Client: The target is coenzyme PQQ synthesis protein D (PqqD) from Bacillota.

Target sequence: MAKTDKGKNYLEFVPIKSEKIEEKIIEDGNIQLIVPRTSFFDKIAIKLFFVPDKFKIDLDELGSFIWKNIDGKRNVYQIGELVKEKFKEKAEPLYERLAEYLNILNNNKFISFRE

Starting minibinder sequence: PSREEIIKELKELLEIFKEGLPYYKEEKERILELGKRHQKVFGNSEEDKDLKAFWKGHAEYNYEMMILFKEFIELLKKKIKELEN

Structure prediction before any mutation:
């Protein structure tokens, strides 16, 4: 189902992984993201308080599958159809969940969008 | 380095740490809002548990940095006062 003016363009967006994000395959084939702390204040915290310079996020099965299929070529709709094929009813409501997940990743600069 | 030069450097460091407080506070608030958006759409499904835990942990990191910076600010103020008599 296509969305209105604003949502219509979103399904055609192509998510692109940030080059700064490292990934690692962990148990069960799920993905762990390894994210550098790069803000000015984080750099101070790392040096003075020995805070780790990276943090790790373990994605669950659905999140890992979505991340795996972000290739800089597939748009949001195409990724959604792959998710639907693999997860079927477990992914529902599919496009609402996918859109929100991708927007959250984008807000944290783990991905960007090419329109 | 002279006593007065040390005081000057500590005061400059103090101002940097003071700027860090609103930075981490705003990050914590932003991340908590993203977590609320996530929960409103996804609910408490087991499939989203790890990402939900991430939002909580990431907000807690920023809160902990606020506390650490506040504590260091107080240490800097105390040291400056000691050096100034």
């Amino acid at each position: 189902m296509a969305k209105t003016d604003k949502g219509k363009n979103y399904l055609e967006f192509v998510p692109i992984k940030s080059e700064k994000i490292e990934e690692k395959i962990i148990e069960d084939g799920n993905i762990q993201l390894i994210v550098p702390r790069t803000s000015f204040f984080d750099k101070i915290a790392i040096k003075l308080f020995f805070v780790p310079d990276k943090f790790k996020i373990d994605l669950d099965e659905l999140g890992s599958f979505i991340w795996k299929n972000i290739d800089g070529k597939r748009n949001v709709y195409q990724i959604g159809e792959l998710v639907k094929e693999k997860f079927k009813e477990k992914a529902e409501p599919l496009y609402e969940r996918l859109a929100e997940y991708l927007n959250i990743l984008n807000n944290n600069k783990f991905i960007s969008f090419r329109e | 380095p002279s006593r007065e030069e040390i005081i000057k450097e500590l005061k400059e460091l103090l101002e940097i740490f003071k700027e860090g407080l609103p930075y981490y506070k705003e990050e914590k608030e932003r991340i908590l809002e993203l977590g609320k958006r996530h929960q409103k759409v996804f609910g408490n499904s087991e499939e989203d548990k790890d990402l939900k835990a991430f939002w909580k942990g990431h907000a807690e990191y920023n809160y902990e940095m606020m506390i650490l910076f506040k504590e260091f600010i107080e240490l800097l103020k105390k040291k400056i006062k000691e050096l100034e008599n």

Consultant: All structures and binding outcomes here are computed predictions, with no measurements behind them.

Client: What happens to binding with E to L at position 19 and H to Q at position 38?

Consultant: Nothing, by prediction, so the starting sequence remains the baseline. Both mutations lie in the binder's first helix. Leucine rests against target F41 as glutamate does, and glutamine takes over histidine's contact with target I104. Keeping the same partners may explain the even result.

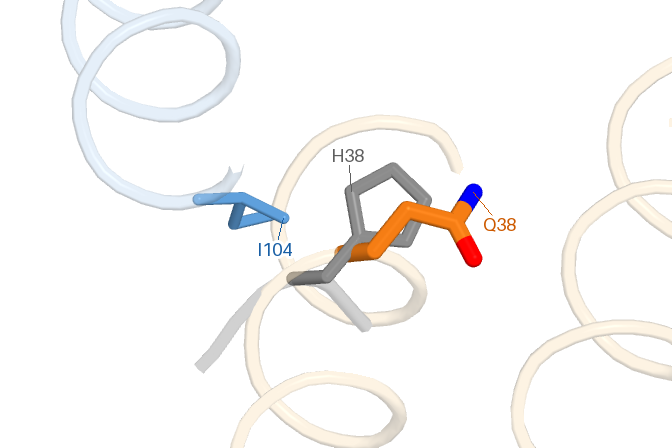
H to Q at binder position 38 beside target I104, with the old side chain gray, the new one orange and the target blue. Throughout, dashed lines are the polar contacts of just the one model drawn; only those that persist from model to model count as bonds in the text.

Client: Would E to D at position 47 make the binder lose its grip?

Consultant: No, its predicted grip stays about the same. In the binder's loop, glutamate lies against target K90, while the shorter aspartate only grazes target D60. The K90 contact seems dispensable.

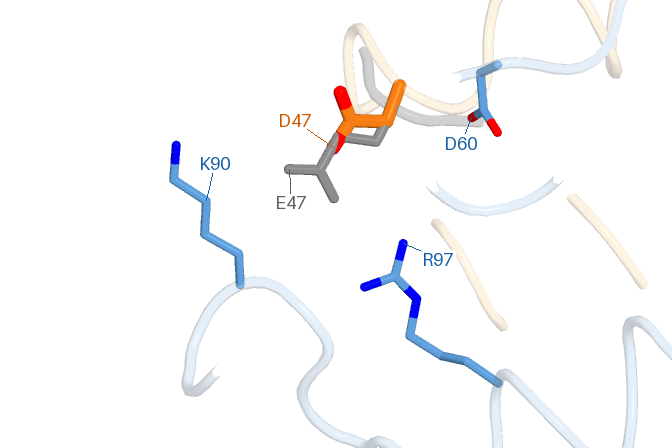
E to D at binder position 47, with target D60, K90 and R97.

Client: Does the design with H to S at position 58 and L to Y at position 68 bind more tightly than the baseline?

Consultant: No, modelled binding is essentially unchanged. On the second helix, the small serine gives up histidine's contact with target F55, while tyrosine meets target F49 as leucine does. Either both mutations matter little or their effects cancel.

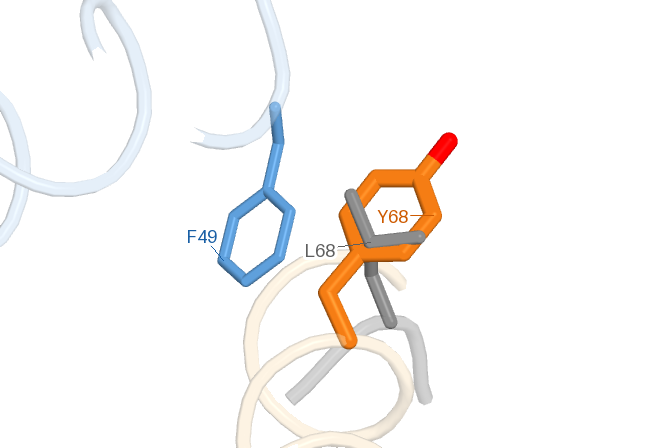
L to Y at binder position 68, beside target F49.

Client: Do R to L at position 37 and F to D at position 69 weaken the interaction?

Consultant: Yes, the predicted interaction is far weaker, and no reliable bound arrangement emerges. In the baseline, binder R37 on the first helix forms a salt bridge with target E100, and binder F69 on the second sits against target F41 and F49. The mutations remove both a complementary charge and a hydrophobic ring, and this design alone cannot divide the blame.

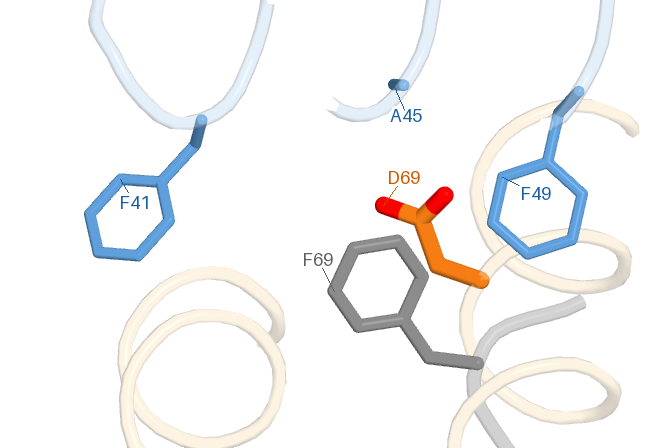
F to D at binder position 69, with target F41, A45 and F49.

Client: Is Y to G at position 61 deleterious to binding?

Consultant: Yes, it is predicted to be severely deleterious. This second-helix tyrosine hydrogen bonds to target R37 and D42 and lies against target R37 and V51. Glycine retains only a glancing contact with that arginine. Losing both ring and hydroxyl probably explains the drop, and glycine may also destabilize the helix.

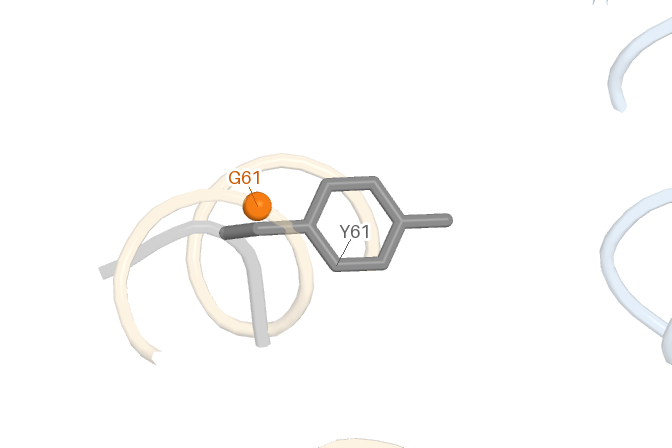
Y to G at binder position 61, with the old binder laid onto the new pose.

Client: How would you sum up the effect of R to K at position 37 with M to W at position 65?

Consultant: A large predicted decline. Lysine keeps the positive charge but scarcely reaches target E100, so the salt bridge disappears. On the second helix, methionine touches target V51, whereas tryptophan also presses on target R37, D42 and A45. Although some contacts form elsewhere, binder Y61 loses its hydrogen bond to target R37. The bulky ring may disturb that polar cluster, but either mutation could be responsible.

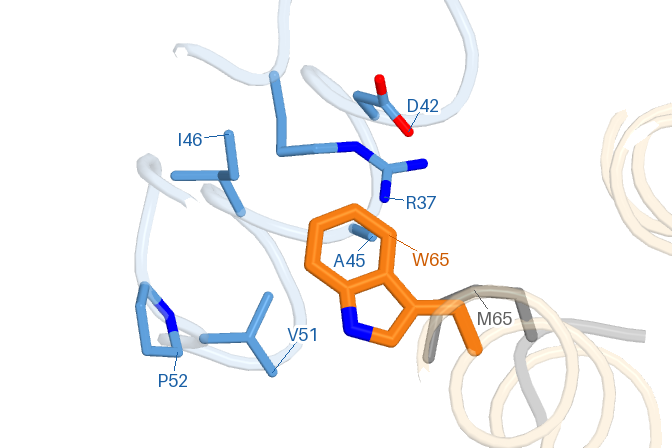
M to W at binder position 65, with target R37, D42, A45 and V51.

Client: Would F to D at position 69 alone loosen the binder's grip?

Consultant: Yes, its expected grip loosens drastically, and the binder cannot be placed on the target with confidence. This mutation is therefore enough for a large loss even with binder R37 intact. The likely reason is that target F41 and F49 form a hydrophobic surface that suits a phenyl ring but cannot compensate a carboxylate for leaving water.

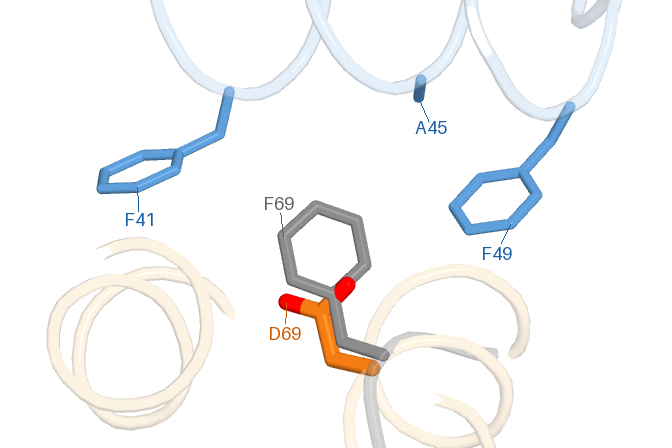
F to D at binder position 69, laid onto the earlier design's pose, with target F41, A45 and F49.

Client: Is binding tighter with R to S at position 37, E to A at position 47 and D to R at position 48?

Consultant: No, computed binding is weaker. Serine loses the salt bridge to target E100. In the loop, arginine gives up aspartate's bridge to target R97 and finds no lasting partner. Alanine now touches target R97, while binder F42 leaves it. Losing the charge pairs plausibly hurts, though no single mutation is isolated.

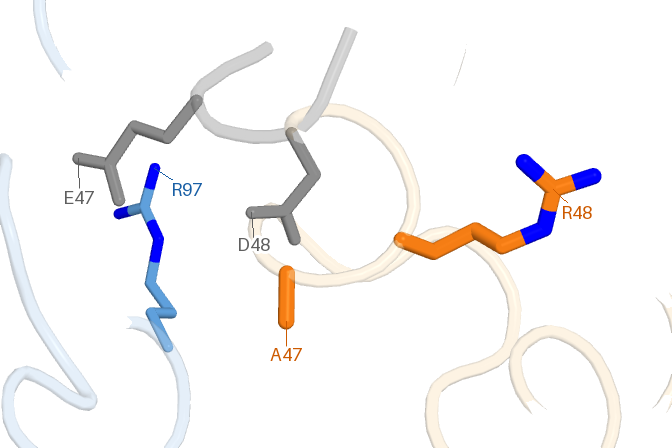
E to A at binder position 47 and D to R at position 48, near target R97, with the old binder laid onto the new pose.

Client: Does L to M at position 68, together with F to D at position 69, weaken the interaction?

Consultant: Yes, greatly, according to the prediction, which again offers no trustworthy bound structure. Both original side chains lean on target F49. Aspartate alone already causes a large loss, and a flexible hydrophobic neighbor does not rescue it.

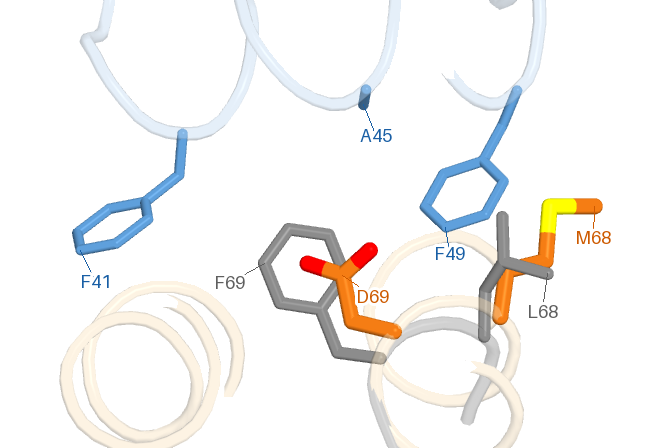
L to M at binder position 68 and F to D at position 69, laid onto the earlier design's pose, with target F41, A45 and F49.

Client: Is it deleterious to combine F to E at position 42, S to W at position 45 and M to L at position 65?

Consultant: Yes, predicted binding falls sharply. At the end of the first helix, glutamate replaces phenylalanine's packing against target R97 with a salt bridge. The loop tryptophan, like serine, has no stable target contact, and leucine touches target A45 as well as V51. Elsewhere, hydrogen bonds vanish between binder R30 and target N108 and between binder Y61 and target D42. Those losses may outweigh the gains, but their source is unclear.

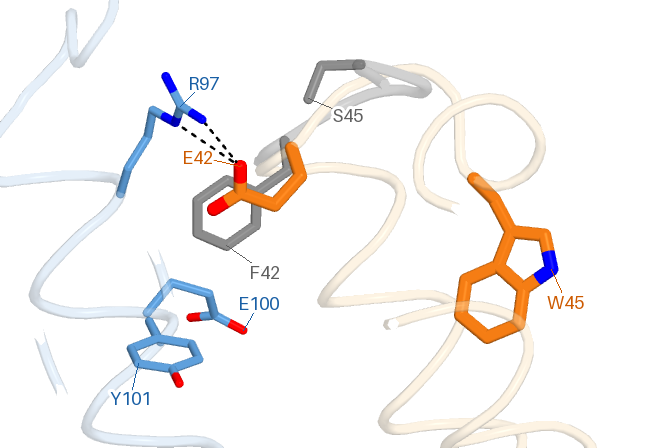
F to E at binder position 42 and S to W at position 45, with target R97, E100 and Y101.

Client: Briefly, what is the binding consequence of D to G at position 48?

Consultant: A large predicted improvement, making this the new baseline. Aspartate pairs with target R97 but also sits near the negative charge of target D60. Glycine removes that repulsion, and the backbones of binder G48 and K49 hydrogen bond to D60. Binder S45 also gains a hydrogen bond to target R97, and binder E47 meets target L62. Losing the charge and gaining flexibility probably let the loop settle closer, more than repaying the lost salt bridge.

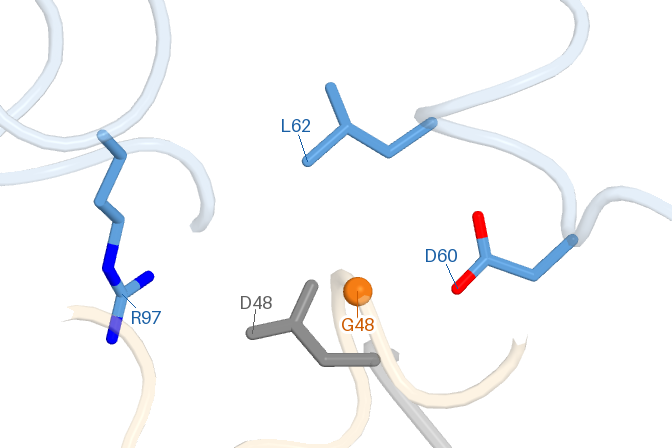
D to G at binder position 48, with target D60, L62 and R97.

Client: Would that baseline lose grip with F to M at position 17, F to Y at position 42 and H to E at position 58?

Consultant: No, its modelled grip tightens, and all three mutations join G48 in the baseline. On the first helix, methionine keeps the contacts with target I44, L48 and F49. Tyrosine adds a hydrogen bond to the backbone of target R97 but leaves target Y101. Glutamate still touches target F55 and forms a salt bridge with target R37, which loses its hydrogen bond to binder Y61. The new charge pair is a plausible contributor, but the gain belongs to the combination.

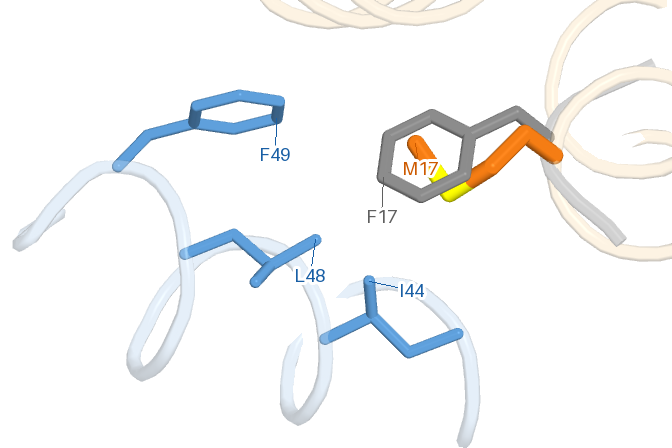
F to M at binder position 17, with target I44, L48 and F49.

Client: Does the design with Y to F at position 42 and W to L at position 55 bind more tightly than the baseline?

Consultant: Yes, it is predicted to bind more tightly and becomes the baseline. The restored phenylalanine gives up the backbone hydrogen bond and lies against both target R97 and Y101. On the second helix, leucine keeps tryptophan's contact with target I104 but not N108. Binder E47 gains a salt bridge to target R97 and binder L51 reaches target L105, while binder E58 leaves target F55. The smaller side chains may let their neighbors fit better, though neither earns separate credit.

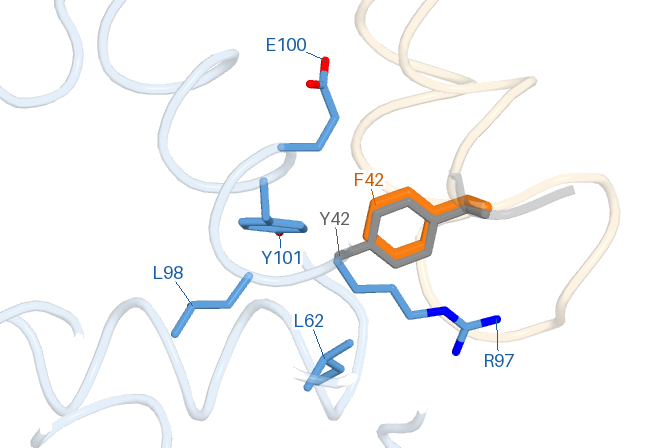
Y to F at binder position 42, with target L62, R97, L98, E100 and Y101.

Client: Does R to Q at position 30 weaken the interaction?

Consultant: No, the computed interaction is essentially unaffected, and the baseline stands. This first-helix arginine hydrogen bonds to target N107 and N108, whereas glutamine makes no persistent contact. Those bonds may add little because water can satisfy the same groups.

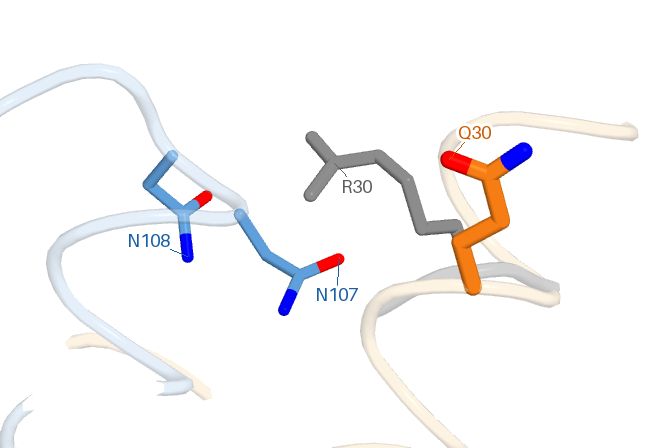
R to Q at binder position 30, with target N107 and N108.

Client: Is L to D at position 34 deleterious?

Consultant: No, it is neutral in the prediction. On the first helix, leucine rests on target N107. Aspartate hydrogen bonds to target N107 and N108 and touches I104, but it approaches the like charge of target E100, and binder R30 loses a bond to N107. The gains and costs may balance.

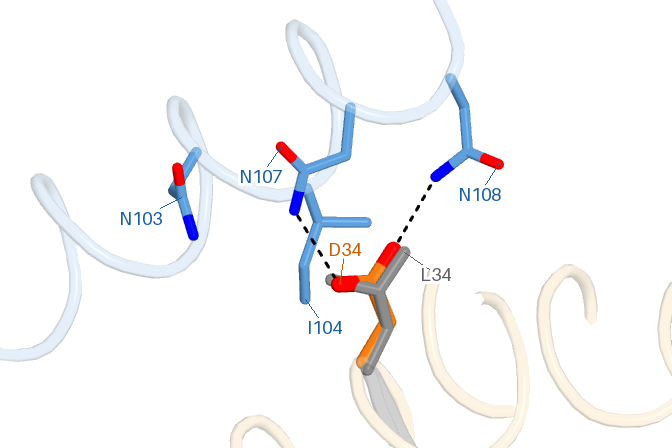
L to D at binder position 34, with target N103, I104, N107 and N108.

Client: What effect does F to V at position 72 have on binding?

Consultant: None, as modelled. On the second helix, valine retains target F49 but no longer reaches target L48, and binder M17 loses contact with target I44 and F49. This part of the hydrophobic patch appears to tolerate lighter packing.

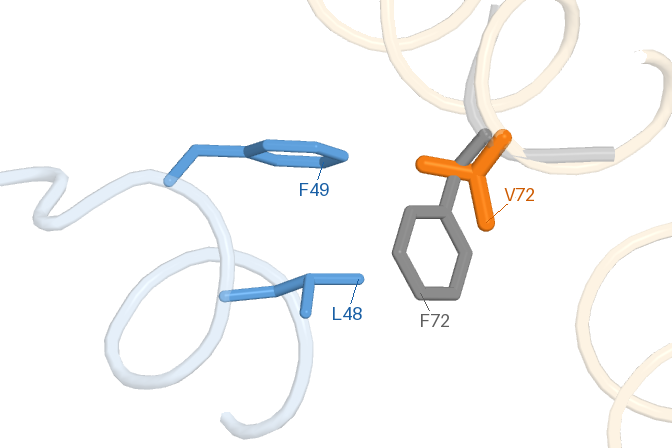
F to V at binder position 72, with target L48 and F49.

Client: Would the binder lose grip with R to N at position 30 and L to Q at position 34?

Consultant: No, its expected grip is much the same. Asparagine drops arginine's hydrogen bonds, while glutamine stays against target N107 and bonds to target N108. This again suggests latitude in how the binder meets those two target asparagines.

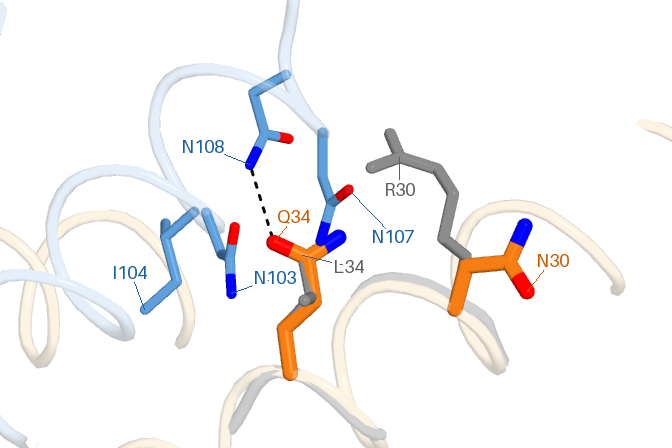
R to N at binder position 30 and L to Q at position 34, with target N103, I104, N107 and N108.

Client: Is binding tighter with L to M at position 51 and M to L at position 65?

Consultant: No, predicted binding is essentially unchanged, so neither is kept. On the second helix, methionine covers target Y101, I104 and L105 just as leucine does. Binder L65 keeps target V51 and adds A45, while binder M17 loses target I44. These similar hydrophobic side chains seem interchangeable here, hinting that L65 alone does not explain the earlier drop alongside binder E42 and W45.

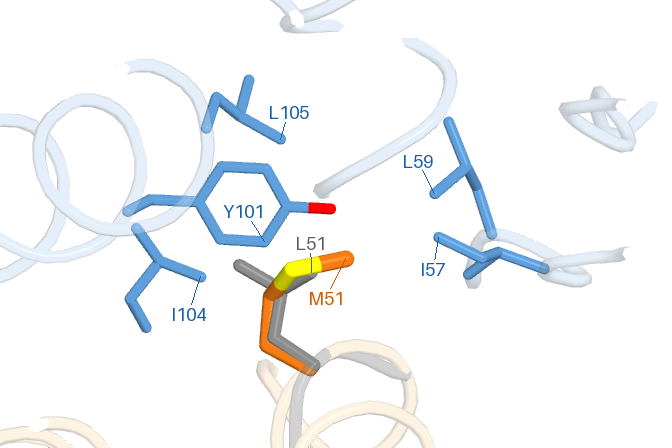
L to M at binder position 51, with target I57, L59, Y101, I104 and L105.

Client: Which design is best overall?

Consultant: The one carrying F to M at position 17, D to G at position 48, W to L at position 55 and H to E at position 58, with position 42 back to phenylalanine. Its predicted binding is far better than the start's, and its interface is modelled with confidence.

Final sequence: PSREEIIKELKELLEIMKEGLPYYKEEKERILELGKRHQKVFGNSEEGKDLKAFLKGEAEYNYEMMILFKEFIELLKKKIKELEN

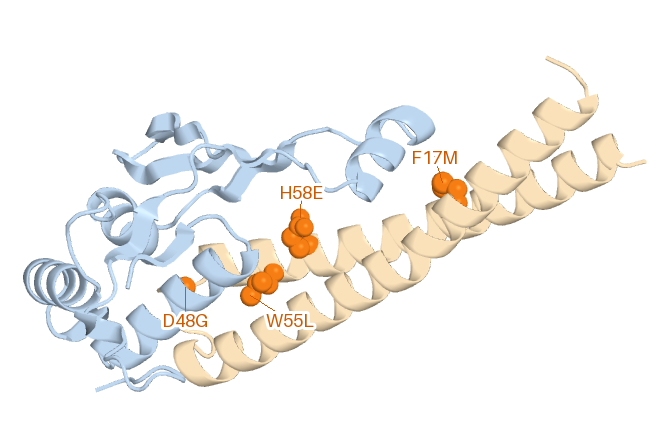
The whole final complex, with the target pale blue, the binder pale orange and side chains that differ from the start as orange spheres.

Client: What does this target want from a binder?

Consultant: The predictions favor a hydrophobic ring at binder position 69 against target F41 and F49, a tyrosine at position 61 that packs and hydrogen bonds near target R37 and D42, and glycine at position 48, where the loop backbone meets target D60. Single mutations support each of these.

With less certainty, since the evidence comes from combinations, they favor binder R37 opposite target E100, binder E58 opposite target R37, and binder F42 against target R97 and Y101. Medium-sized hydrophobic side chains suit binder positions 17, 51, 55 and 65, while positions 30, 34 and 72 tolerate the substitutions tried.

They argue against aspartate at position 69, glycine at 61, an acidic side chain at 48 and possibly tryptophan at 65. An extra hydrogen bond or salt bridge is no guarantee of tighter predicted binding, since its worth seems to depend on the packing and charges around it.